# Editing an antibody Fv against a Desulfovibrionaceae protein

The target, a Desulfovibrionaceae protein listed only as NA: MEISGQLEIGYQDDQGCFHKTFTMRLATLEDIEKAIEAAGIGASTARIRRYEWARTLTQLGSFKDEAITPEMLATLASTEFGILEDAQETLRGKLKAVSNASKNTEC

The starting Fv, with heavy chain (HC) and light chain (LC) each numbered sequentially: VH: QVQLQESGPGLVKPSQTLSLTCSFSGFPDDISELDFGWIRQPSGKGLEWLAYIFYKGRKPYNPSLKSRLTISKDTSKNQVSLKITSVTAADTAVYFCARVYIFAFDYWGQGTLVTVSS VL: DIQMTQSTSSLSASVGDRVTITCRASQRIIFYVAWYQQKPGKAVKLLIYYMKFLHSGVPSRFSGSGSGTDYTLTISSLQQEDFATYFCQQILIIPSTFGQGTKLEIK

Here is the predicted structure of the unmutated complex.
Amino acid sequence: MEISGQLEIGYQDDQGCFHKTFTMRLATLEDIEKAIEAAGIGASTARIRRYEWARTLTQLGSFKDEAITPEMLATLASTEFGILEDAQETLRGKLKAVSNASKNTEC
Amino acid sequence: QVQLQESGPGLVKPSQTLSLTCSFSGFPDDISELDFGWIRQPSGKGLEWLAYIFYKGRKPYNPSLKSRLTISKDTSKNQVSLKITSVTAADTAVYFCARVYIFAFDYWGQGTLVTVSS
Amino acid sequence: DIQMTQSTSSLSASVGDRVTITCRASQRIIFYVAWYQQKPGKAVKLLIYYMKFLHSGVPSRFSGSGSGTDYTLTISSLQQEDFATYFCQQILIIPSTFGQGTKLEIK
Repeated sequence: MEISGQLEIGYQDDQGCFHKTFTMRLATLEDIEKAIEAAGIGASTARIRRYEWARTLTQLGSFKDEAITPEMLATLASTEFGILEDAQETLRGKLKAVSNASKNTEC
Repeated sequence: QVQLQESGPGLVKPSQTLSLTCSFSGFPDDISELDFGWIRQPSGKGLEWLAYIFYKGRKPYNPSLKSRLTISKDTSKNQVSLKITSVTAADTAVYFCARVYIFAFDYWGQGTLVTVSS
Repeated sequence: DIQMTQSTSSLSASVGDRVTITCRASQRIIFYVAWYQQKPGKAVKLLIYYMKFLHSGVPSRFSGSGSGTDYTLTISSLQQEDFATYFCQQILIIPSTFGQGTKLEIK
């Protein structure tokens, strides 16, 4: 399950180009565990989110999968974190919609 | 050593505004990146989430109280505040502030009792 | 909204017992569950977050499990200090919601 979206400013690469489009998948438990480990003990939610999104973003402009790093995401304008968080909430909401559609349909 | 402490009026009359303050200290990192929330517990009852305040300024409220709630954070004073307008006896509860840690509440204050009574 | 139900309001057990406390979500929440311990006169403690992760300082006798809509907190060998009220919380979507609580009492 994935969602696509667009950043307002985007990631500026070494060539000065801006990468605005993104695709995000739902986090697995392993993604969250690895993000917490990588962020370090006592890390803020903001730091953990950045490490989580580095795992769950499958595309950011022309960058794919493991080419998207927490260091790249650290350079984004603060308003861009809100866009990524909204995308993540929308993904969680798709799960709710699927669950509601199967409400009263029991095996 | 992380500490949160709620401060409130103790007693509030119906129709007044309830104002609560949470003082926090002992967090090792950039306090501008901290997220907080408020939870309440009526006597002998369960926990009810009231609000989050995220470091980027998002302020989700419980829909059942949404129009009556205002949350704010003052990082220069290490404080988070909650206001509840037009209180009734149903707002009598112990009020907790807590740090949000990936949507869970990992550090809680001791709570402060607020009674709404004539 | 997602409702969390702890069908057992009170549970009696002896020191040394294995205890399970259950929580049911009104729809699937994957692993987005947290567990809390509340004792009179003390701050609420986070025990488990994201279903399985033990919060710092929580004894290893506490564990979490579950899937879909059914979640459990297990205490493998009950200690004197474990008599308390236990709450589950869903952290998948806003509004975040808690179970009604299960009071664990000494037999």

All structures and outcomes here are computed predictions, plausible but unverified by experiment.

1. The LC Phe31Val mutant is a drop, predicted to bind the target worse than the starting Fv. The edit replaces an aromatic ring in CDR-L1 with a small branched side chain. Neither design can be placed reliably on the target, so contacts cannot explain the result.

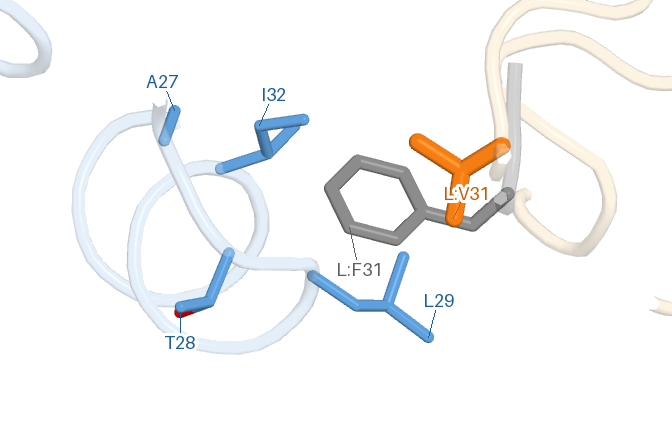
LC Phe31Val near target Thr28, Leu29 and Ile32, with the old side chain gray, the new one orange and target residues blue. These views use one predicted model apiece and draw its polar contacts as dashes; the text goes by what most predictions agree on, which may be fewer bonds.

2. With LC Leu92Phe, predicted affinity improves. The Fv now settles into a credible pose, where this CDR-L3 residue lies against target Arg92 and Leu95 and makes a backbone hydrogen bond to that arginine. A flat ring probably covers the leucine and the arginine's long stem better than the old side chain could. This becomes the parent sequence, on which the next edit is made.

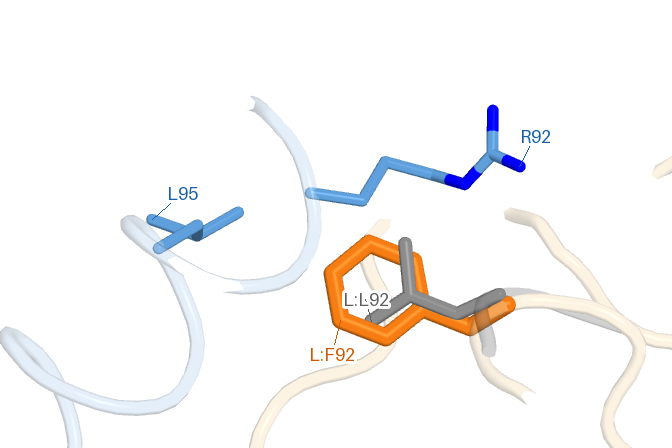
LC Leu92Phe beside target Arg92 and Leu95.

3. There is reason to expect that LC Ile93Leu makes binding stronger. In CDR-L3, isoleucine only grazes target Arg92, Gly93 and Lys96, whereas leucine nestles against target Glu89, Arg92 and Gly93. Target Glu89 gains a backbone hydrogen bond with LC Ile94 and loses its salt bridge to HC Arg58. Moving the branch point away from the backbone may let the loop sit closer to the helix. The edit is kept.

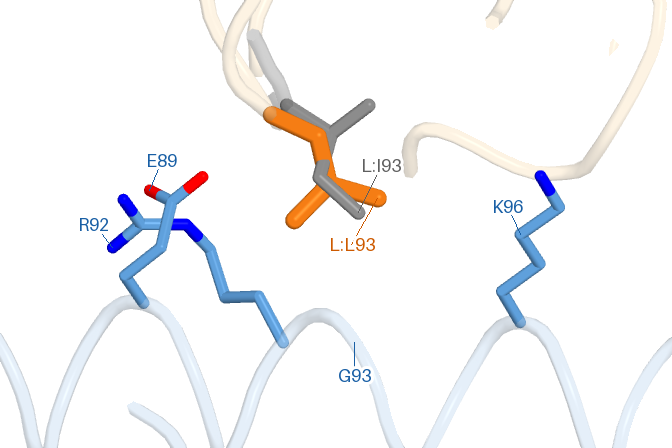
LC Ile93Leu with target Glu89, Arg92, Gly93 and Lys96.

4. The HC Asp35Gly mutant is one to discard, with far worse modelled binding. This CDR-H1 aspartate forms a salt bridge with target Arg49, and with glycine there the Fv has no dependable pose. Losing the charge pair is a likely cause, though glycine could also loosen the local backbone.

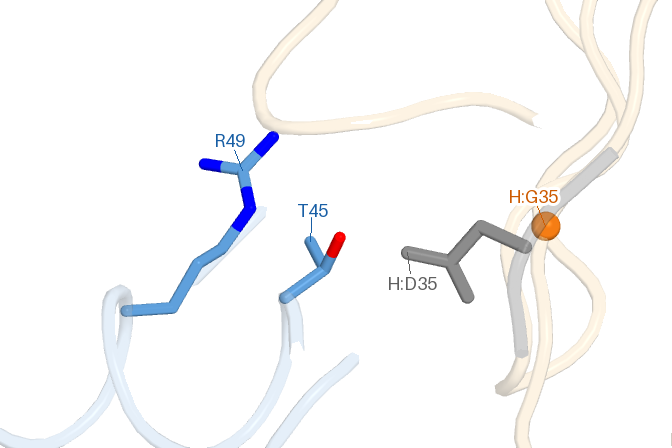
HC Asp35Gly near target Thr45 and Arg49.

5. For LC Tyr50Trp, computed affinity worsens. Either ring at this CDR-L2 position rests on target Ile32, so the larger indole finds no new partner. Meanwhile LC Ile94 loses its packing against target Glu89, suggesting that the extra bulk disturbs the fit elsewhere.

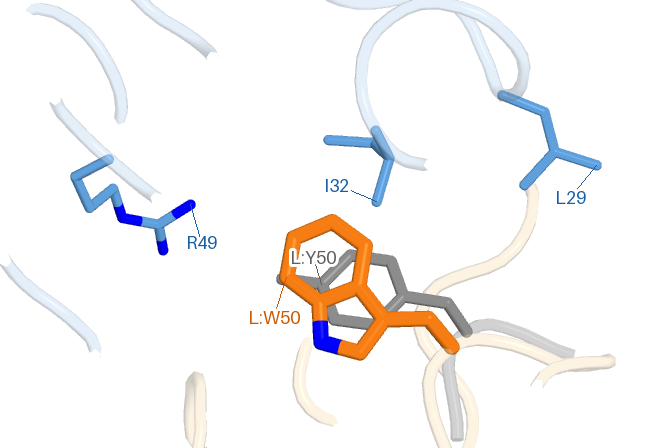
LC Tyr50Trp with target Leu29, Ile32 and Arg49.

6. Expect HC Phe54Trp + LC Phe31Tyr to make binding much weaker. In CDR-H2, tryptophan presses against target Arg49, which phenylalanine only brushes. In CDR-L1, phenylalanine covers target Thr28, Leu29 and Ile32, but tyrosine keeps only Leu29, and LC Phe53 comes off target Ile36. A hydroxyl may suit this largely nonpolar patch poorly, but the two edits cannot be judged separately.

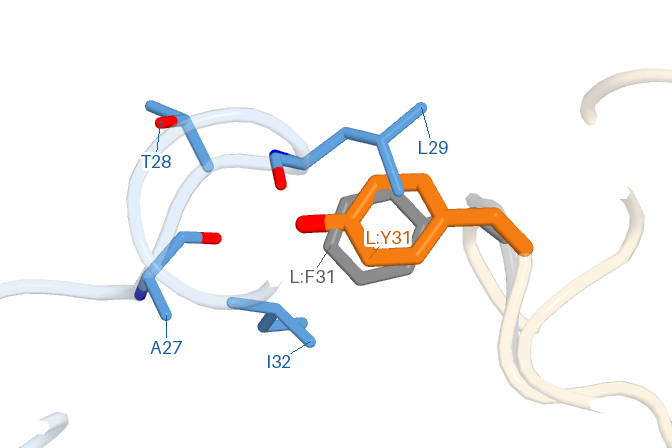
LC Phe31Tyr beside target Thr28, Leu29 and Ile32.

7. The LC Leu93Val mutant is a drop, predicted to bind far worse. Valine gives up target Glu89, Arg92 and Gly93 for Lys96, and LC Ile94 loses both its backbone hydrogen bond and its packing with target Glu89. Gains elsewhere, including HC Arg58's restored salt bridge to that glutamate, do not compensate. Valine branches next to the backbone as isoleucine does, which supports the idea that this site cares about shape as well as hydrophobicity.

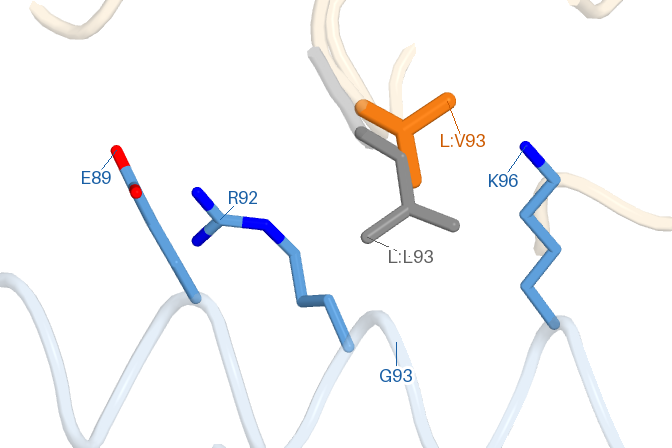
LC Leu93Val with target Glu89, Arg92, Gly93 and Lys96.

8. With LC Phe31His + LC Tyr49Phe, modelled affinity falls. Histidine holds on to target Leu29 but loses Thr28 and Ile32. Framework position LC 49 only skims target Ile36, with or without its hydroxyl. The contacts point toward the smaller, more polar ring at LC 31, although this mutant does not isolate it.

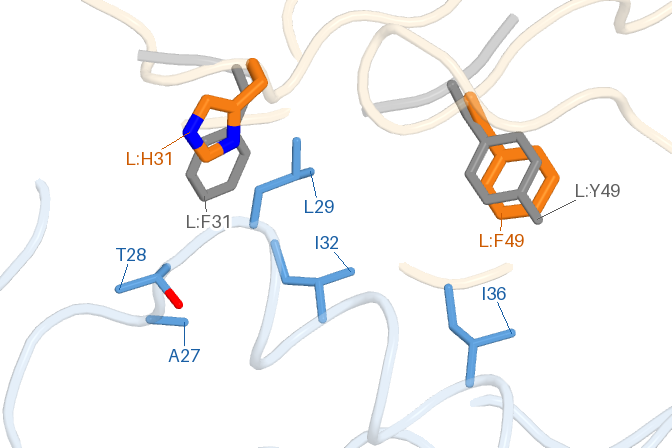
LC Phe31His + LC Tyr49Phe near target Thr28, Leu29, Ile32 and Ile36.

9. HC Tyr101Trp + LC Phe92Leu + LC Leu93Val is expected to weaken binding. The CDR-H3 tryptophan keeps tyrosine's contact with target Ile48 and adds a hydrogen bond to the backbone of target Ala43. However, LC Leu92 lets go of target Leu95 and the backbone bond to target Arg92, while LC Val93 again shifts to target Lys96. Both LC residues have already fared worse in single comparisons, so they could mask any benefit from tryptophan.

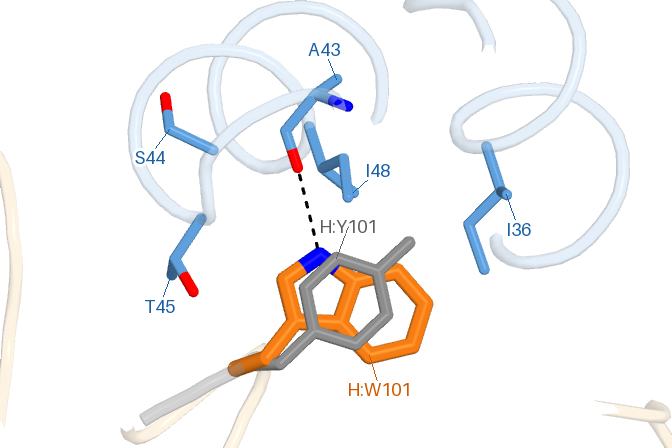
HC Tyr101Trp with target Ile36, Ala43, Thr45 and Ile48.

10. The LC Phe31Val mutant, now made on the current parent sequence, is a drop, with weaker predicted binding. Valine reaches target Leu29 but not Thr28 or Ile32, apparently being too short to span the patch. New polar contacts, including a salt bridge from LC Lys52 to target Glu33, do not rescue it. Tyrosine, histidine and valine all show the same reduced footprint here.

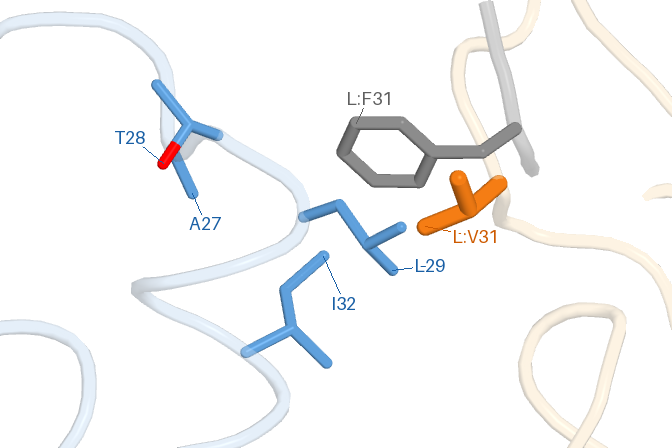
LC Phe31Val beside target Ala27, Thr28, Leu29 and Ile32.

11. For HC Tyr101Lys, computed affinity worsens sharply. Tyrosine leans on target Ile48, while the lysine mutant cannot be positioned with confidence. A flexible, charged side chain is probably a poor substitute for a ring against this hydrophobic residue.

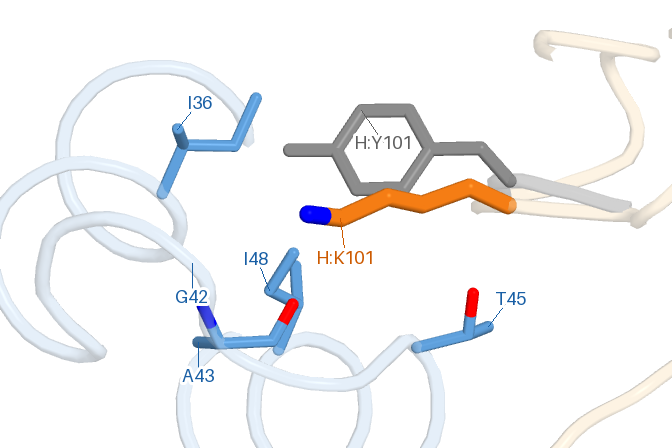
HC Tyr101Lys laid onto the earlier design's pose, near target Ile36, Thr45 and Ile48.

12. There is reason to expect that HC Gly57Ala + LC Leu93Trp makes binding weaker. The CDR-H2 alanine meets target Gly82, where glycine has no lasting contact. Tryptophan retains target Arg92 and Gly93 but exchanges Glu89 for Lys96, and LC Ile94 again loses its backbone bond to target Glu89. That echoes the valine result, though either edit could contribute.

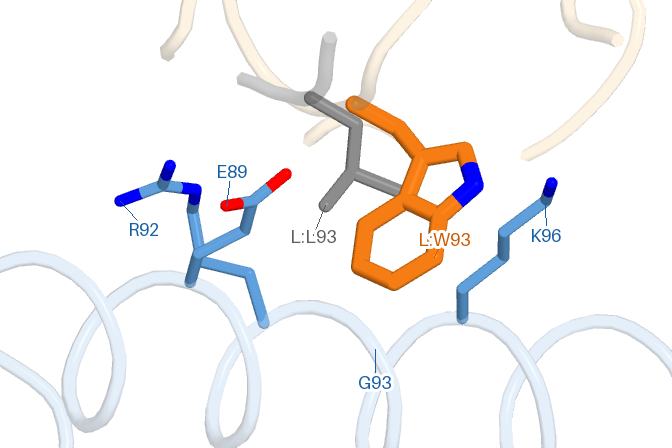
LC Leu93Trp with target Glu89, Arg92, Gly93 and Lys96.

13. The HC Asp29Leu + LC Ile30Glu + LC Ile94Lys mutant is a keeper, predicted to bind better. In CDR-L3, lysine preserves the backbone hydrogen bond to target Glu89 and adds a salt bridge to it. The CDR-L1 glutamate contacts target Leu95 as isoleucine does, and the CDR-H1 leucine has no steady partner, where aspartate grazes target Gly42. LC Tyr32 also gains a hydrogen bond to target Arg92. The new charge pair is a plausible explanation but is not tested alone. All three edits enter the parent sequence.

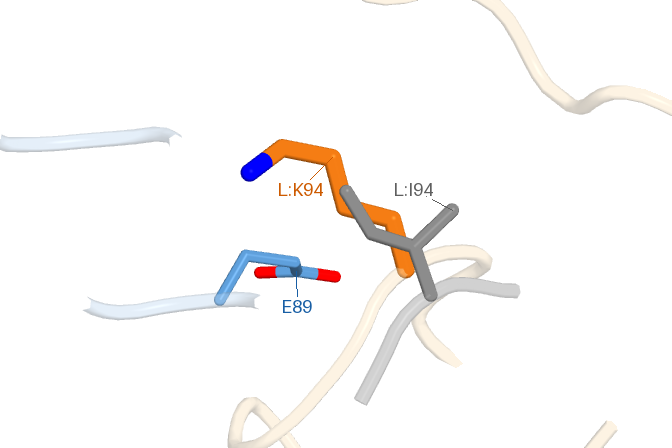
LC Ile94Lys beside target Glu89.

14. With HC Tyr101Trp alone, modelled affinity improves. The ring still rests on target Ile48, but the pose shifts. HC Ile102 moves from target Ile36 to Arg49, HC Phe103 moves from target Arg49 to Ile32 and Ile36, and HC Asp35 loses a hydrogen bond to target Thr45. The larger ring may seat CDR-H3 better on the hydrophobic surface. The edit is kept, and it suggests that the LC edits caused the loss in mutant 9.

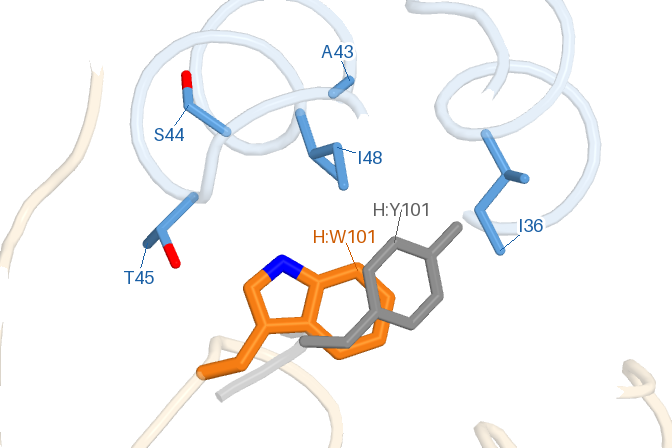
HC Tyr101Trp near target Ile36, Ala43, Ser44 and Ile48.

15. Expect HC Lys56His + HC Phe103Leu to strengthen binding. In CDR-H2, lysine scarcely reaches target Gly82, whereas histidine sits against Phe81 and Gly82, and HC Tyr55 joins it on target Phe81. In CDR-H3, leucine gives up phenylalanine's hold on target Ile32, Ile36 and Ile48 and only skims Arg49, Glu85 and Arg92, while HC Ile102 regains target Ile36. Better ring packing in CDR-H2 may outweigh the losses, but neither edit can be credited alone. Both carry forward.

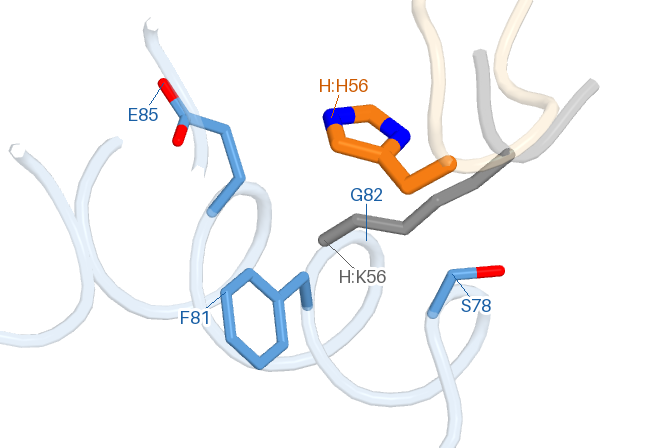
HC Lys56His near target Phe81 and Gly82, with the old binder laid onto the new pose.

16. The HC His56Pro + HC Ile102Leu + LC Leu93Asn mutant is a drop, computed to bind far worse. Proline trades target Phe81 and Gly82 for Ser78. The CDR-H3 leucine keeps target Ile36, Ile48 and the backbone bond to Thr45, but loses packing against target Thr45 and Arg49. Asparagine retains target Glu89 without Arg92 or Gly93. Packing thins in three loops together, so the blame cannot be assigned to one.

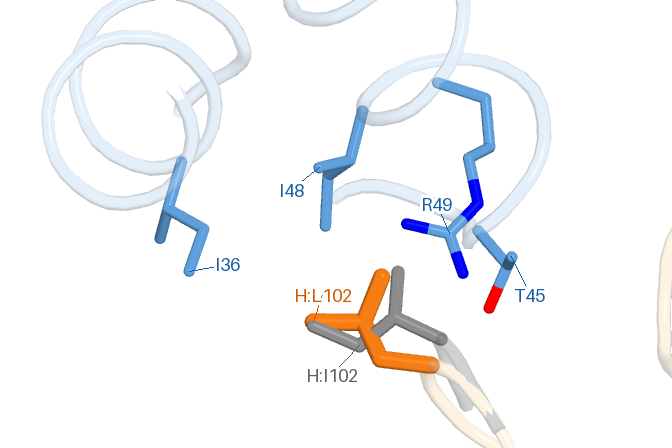
HC Ile102Leu with target Ile36, Thr45, Ile48 and Arg49.

17. For HC His56Tyr, predicted affinity is roughly maintained. Tyrosine keeps target Phe81 and Gly82 and extends to Ser78 and Glu85, but HC Ile102 slips off target Ile36. These changes may cancel, so a broader footprint need not mean a better design. The parent sequence keeps histidine.

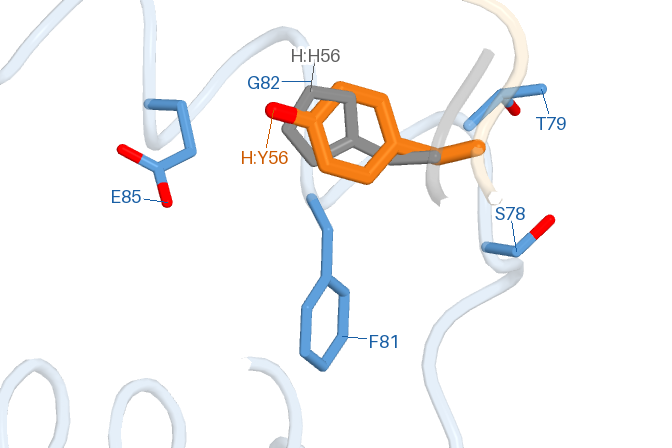
HC His56Tyr beside target Ser78, Phe81, Gly82 and Glu85.

18. HC Leu103Gly is expected to leave binding about the same. Leucine only brushes target Arg49, Glu85 and Arg92, and glycine retains a faint contact with Arg49. This side chain seems to contribute little in the current pose. The parent sequence is unchanged.

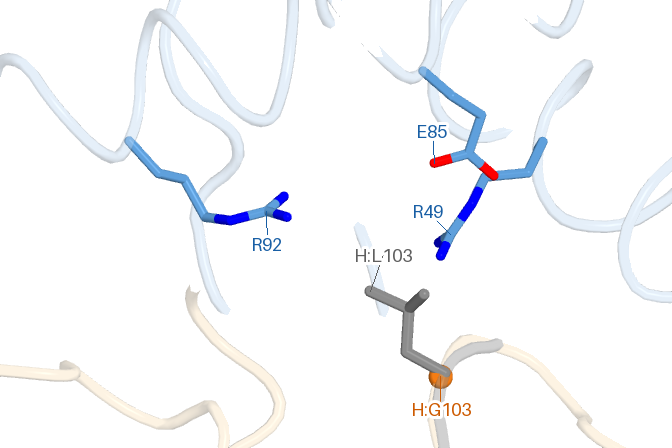
HC Leu103Gly near target Arg49, Glu85 and Arg92.

The best design overall is mutant 15, which has a confidently modelled interface and is predicted to bind far better than the starting Fv. It carries HC Asp29Leu + Lys56His + Tyr101Trp + Phe103Leu and LC Ile30Glu + Leu92Phe + Ile93Leu + Ile94Lys.

Its sequence: VH: QVQLQESGPGLVKPSQTLSLTCSFSGFPLDISELDFGWIRQPSGKGLEWLAYIFYHGRKPYNPSLKSRLTISKDTSKNQVSLKITSVTAADTAVYFCARVWILAFDYWGQGTLVTVSS VL: DIQMTQSTSSLSASVGDRVTITCRASQRIEFYVAWYQQKPGKAVKLLIYYMKFLHSGVPSRFSGSGSGTDYTLTISSLQQEDFATYFCQQIFLKPSTFGQGTKLEIK

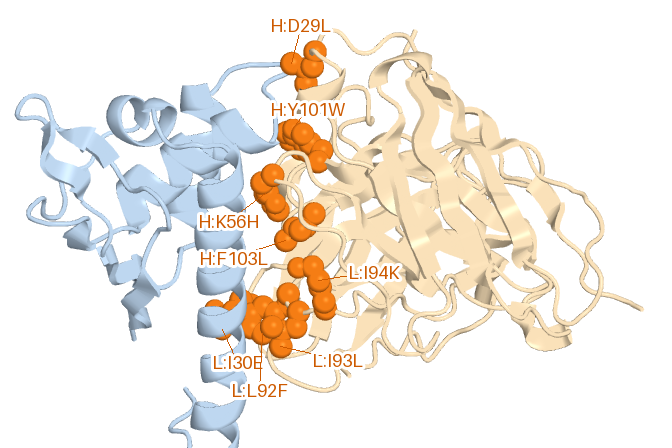
The whole final complex, with the target pale blue, the binder pale orange and side chains that differ from the start as orange spheres.

Along the target helix from Glu89 to Leu95, the predictions favor a closely fitted CDR-L3: phenylalanine at LC 92, leucine at LC 93, and a backbone hydrogen bond from LC 94 to target Glu89. Lysine at LC 94 adds a complementary charge, although its individual benefit is untested. On the patch around target Leu29 and Ile32, they favor phenylalanine at LC 31 and tyrosine at LC 50.

On the HC side, they favor a large aromatic at HC 101 against target Ile48, with tryptophan ahead of tyrosine, and HC Ile102 beside it spanning target Ile36, Thr45, Ile48 and Arg49. Histidine and tyrosine serve about equally at HC 56 against target Phe81 and Gly82, near the salt bridge from HC Arg58 to target Asp86. HC Asp35 is worth retaining, although its earlier salt bridge to target Arg49 is not among the final contacts. HC 103 tolerates either leucine or glycine.

The predictions argue against lysine at HC 101, glycine at HC 35, tryptophan at LC 50, and valine at LC 31 or LC 93. More polar rings at LC 31 and bulky or polar residues at LC 93 also look unfavorable, though that evidence comes only from combined edits.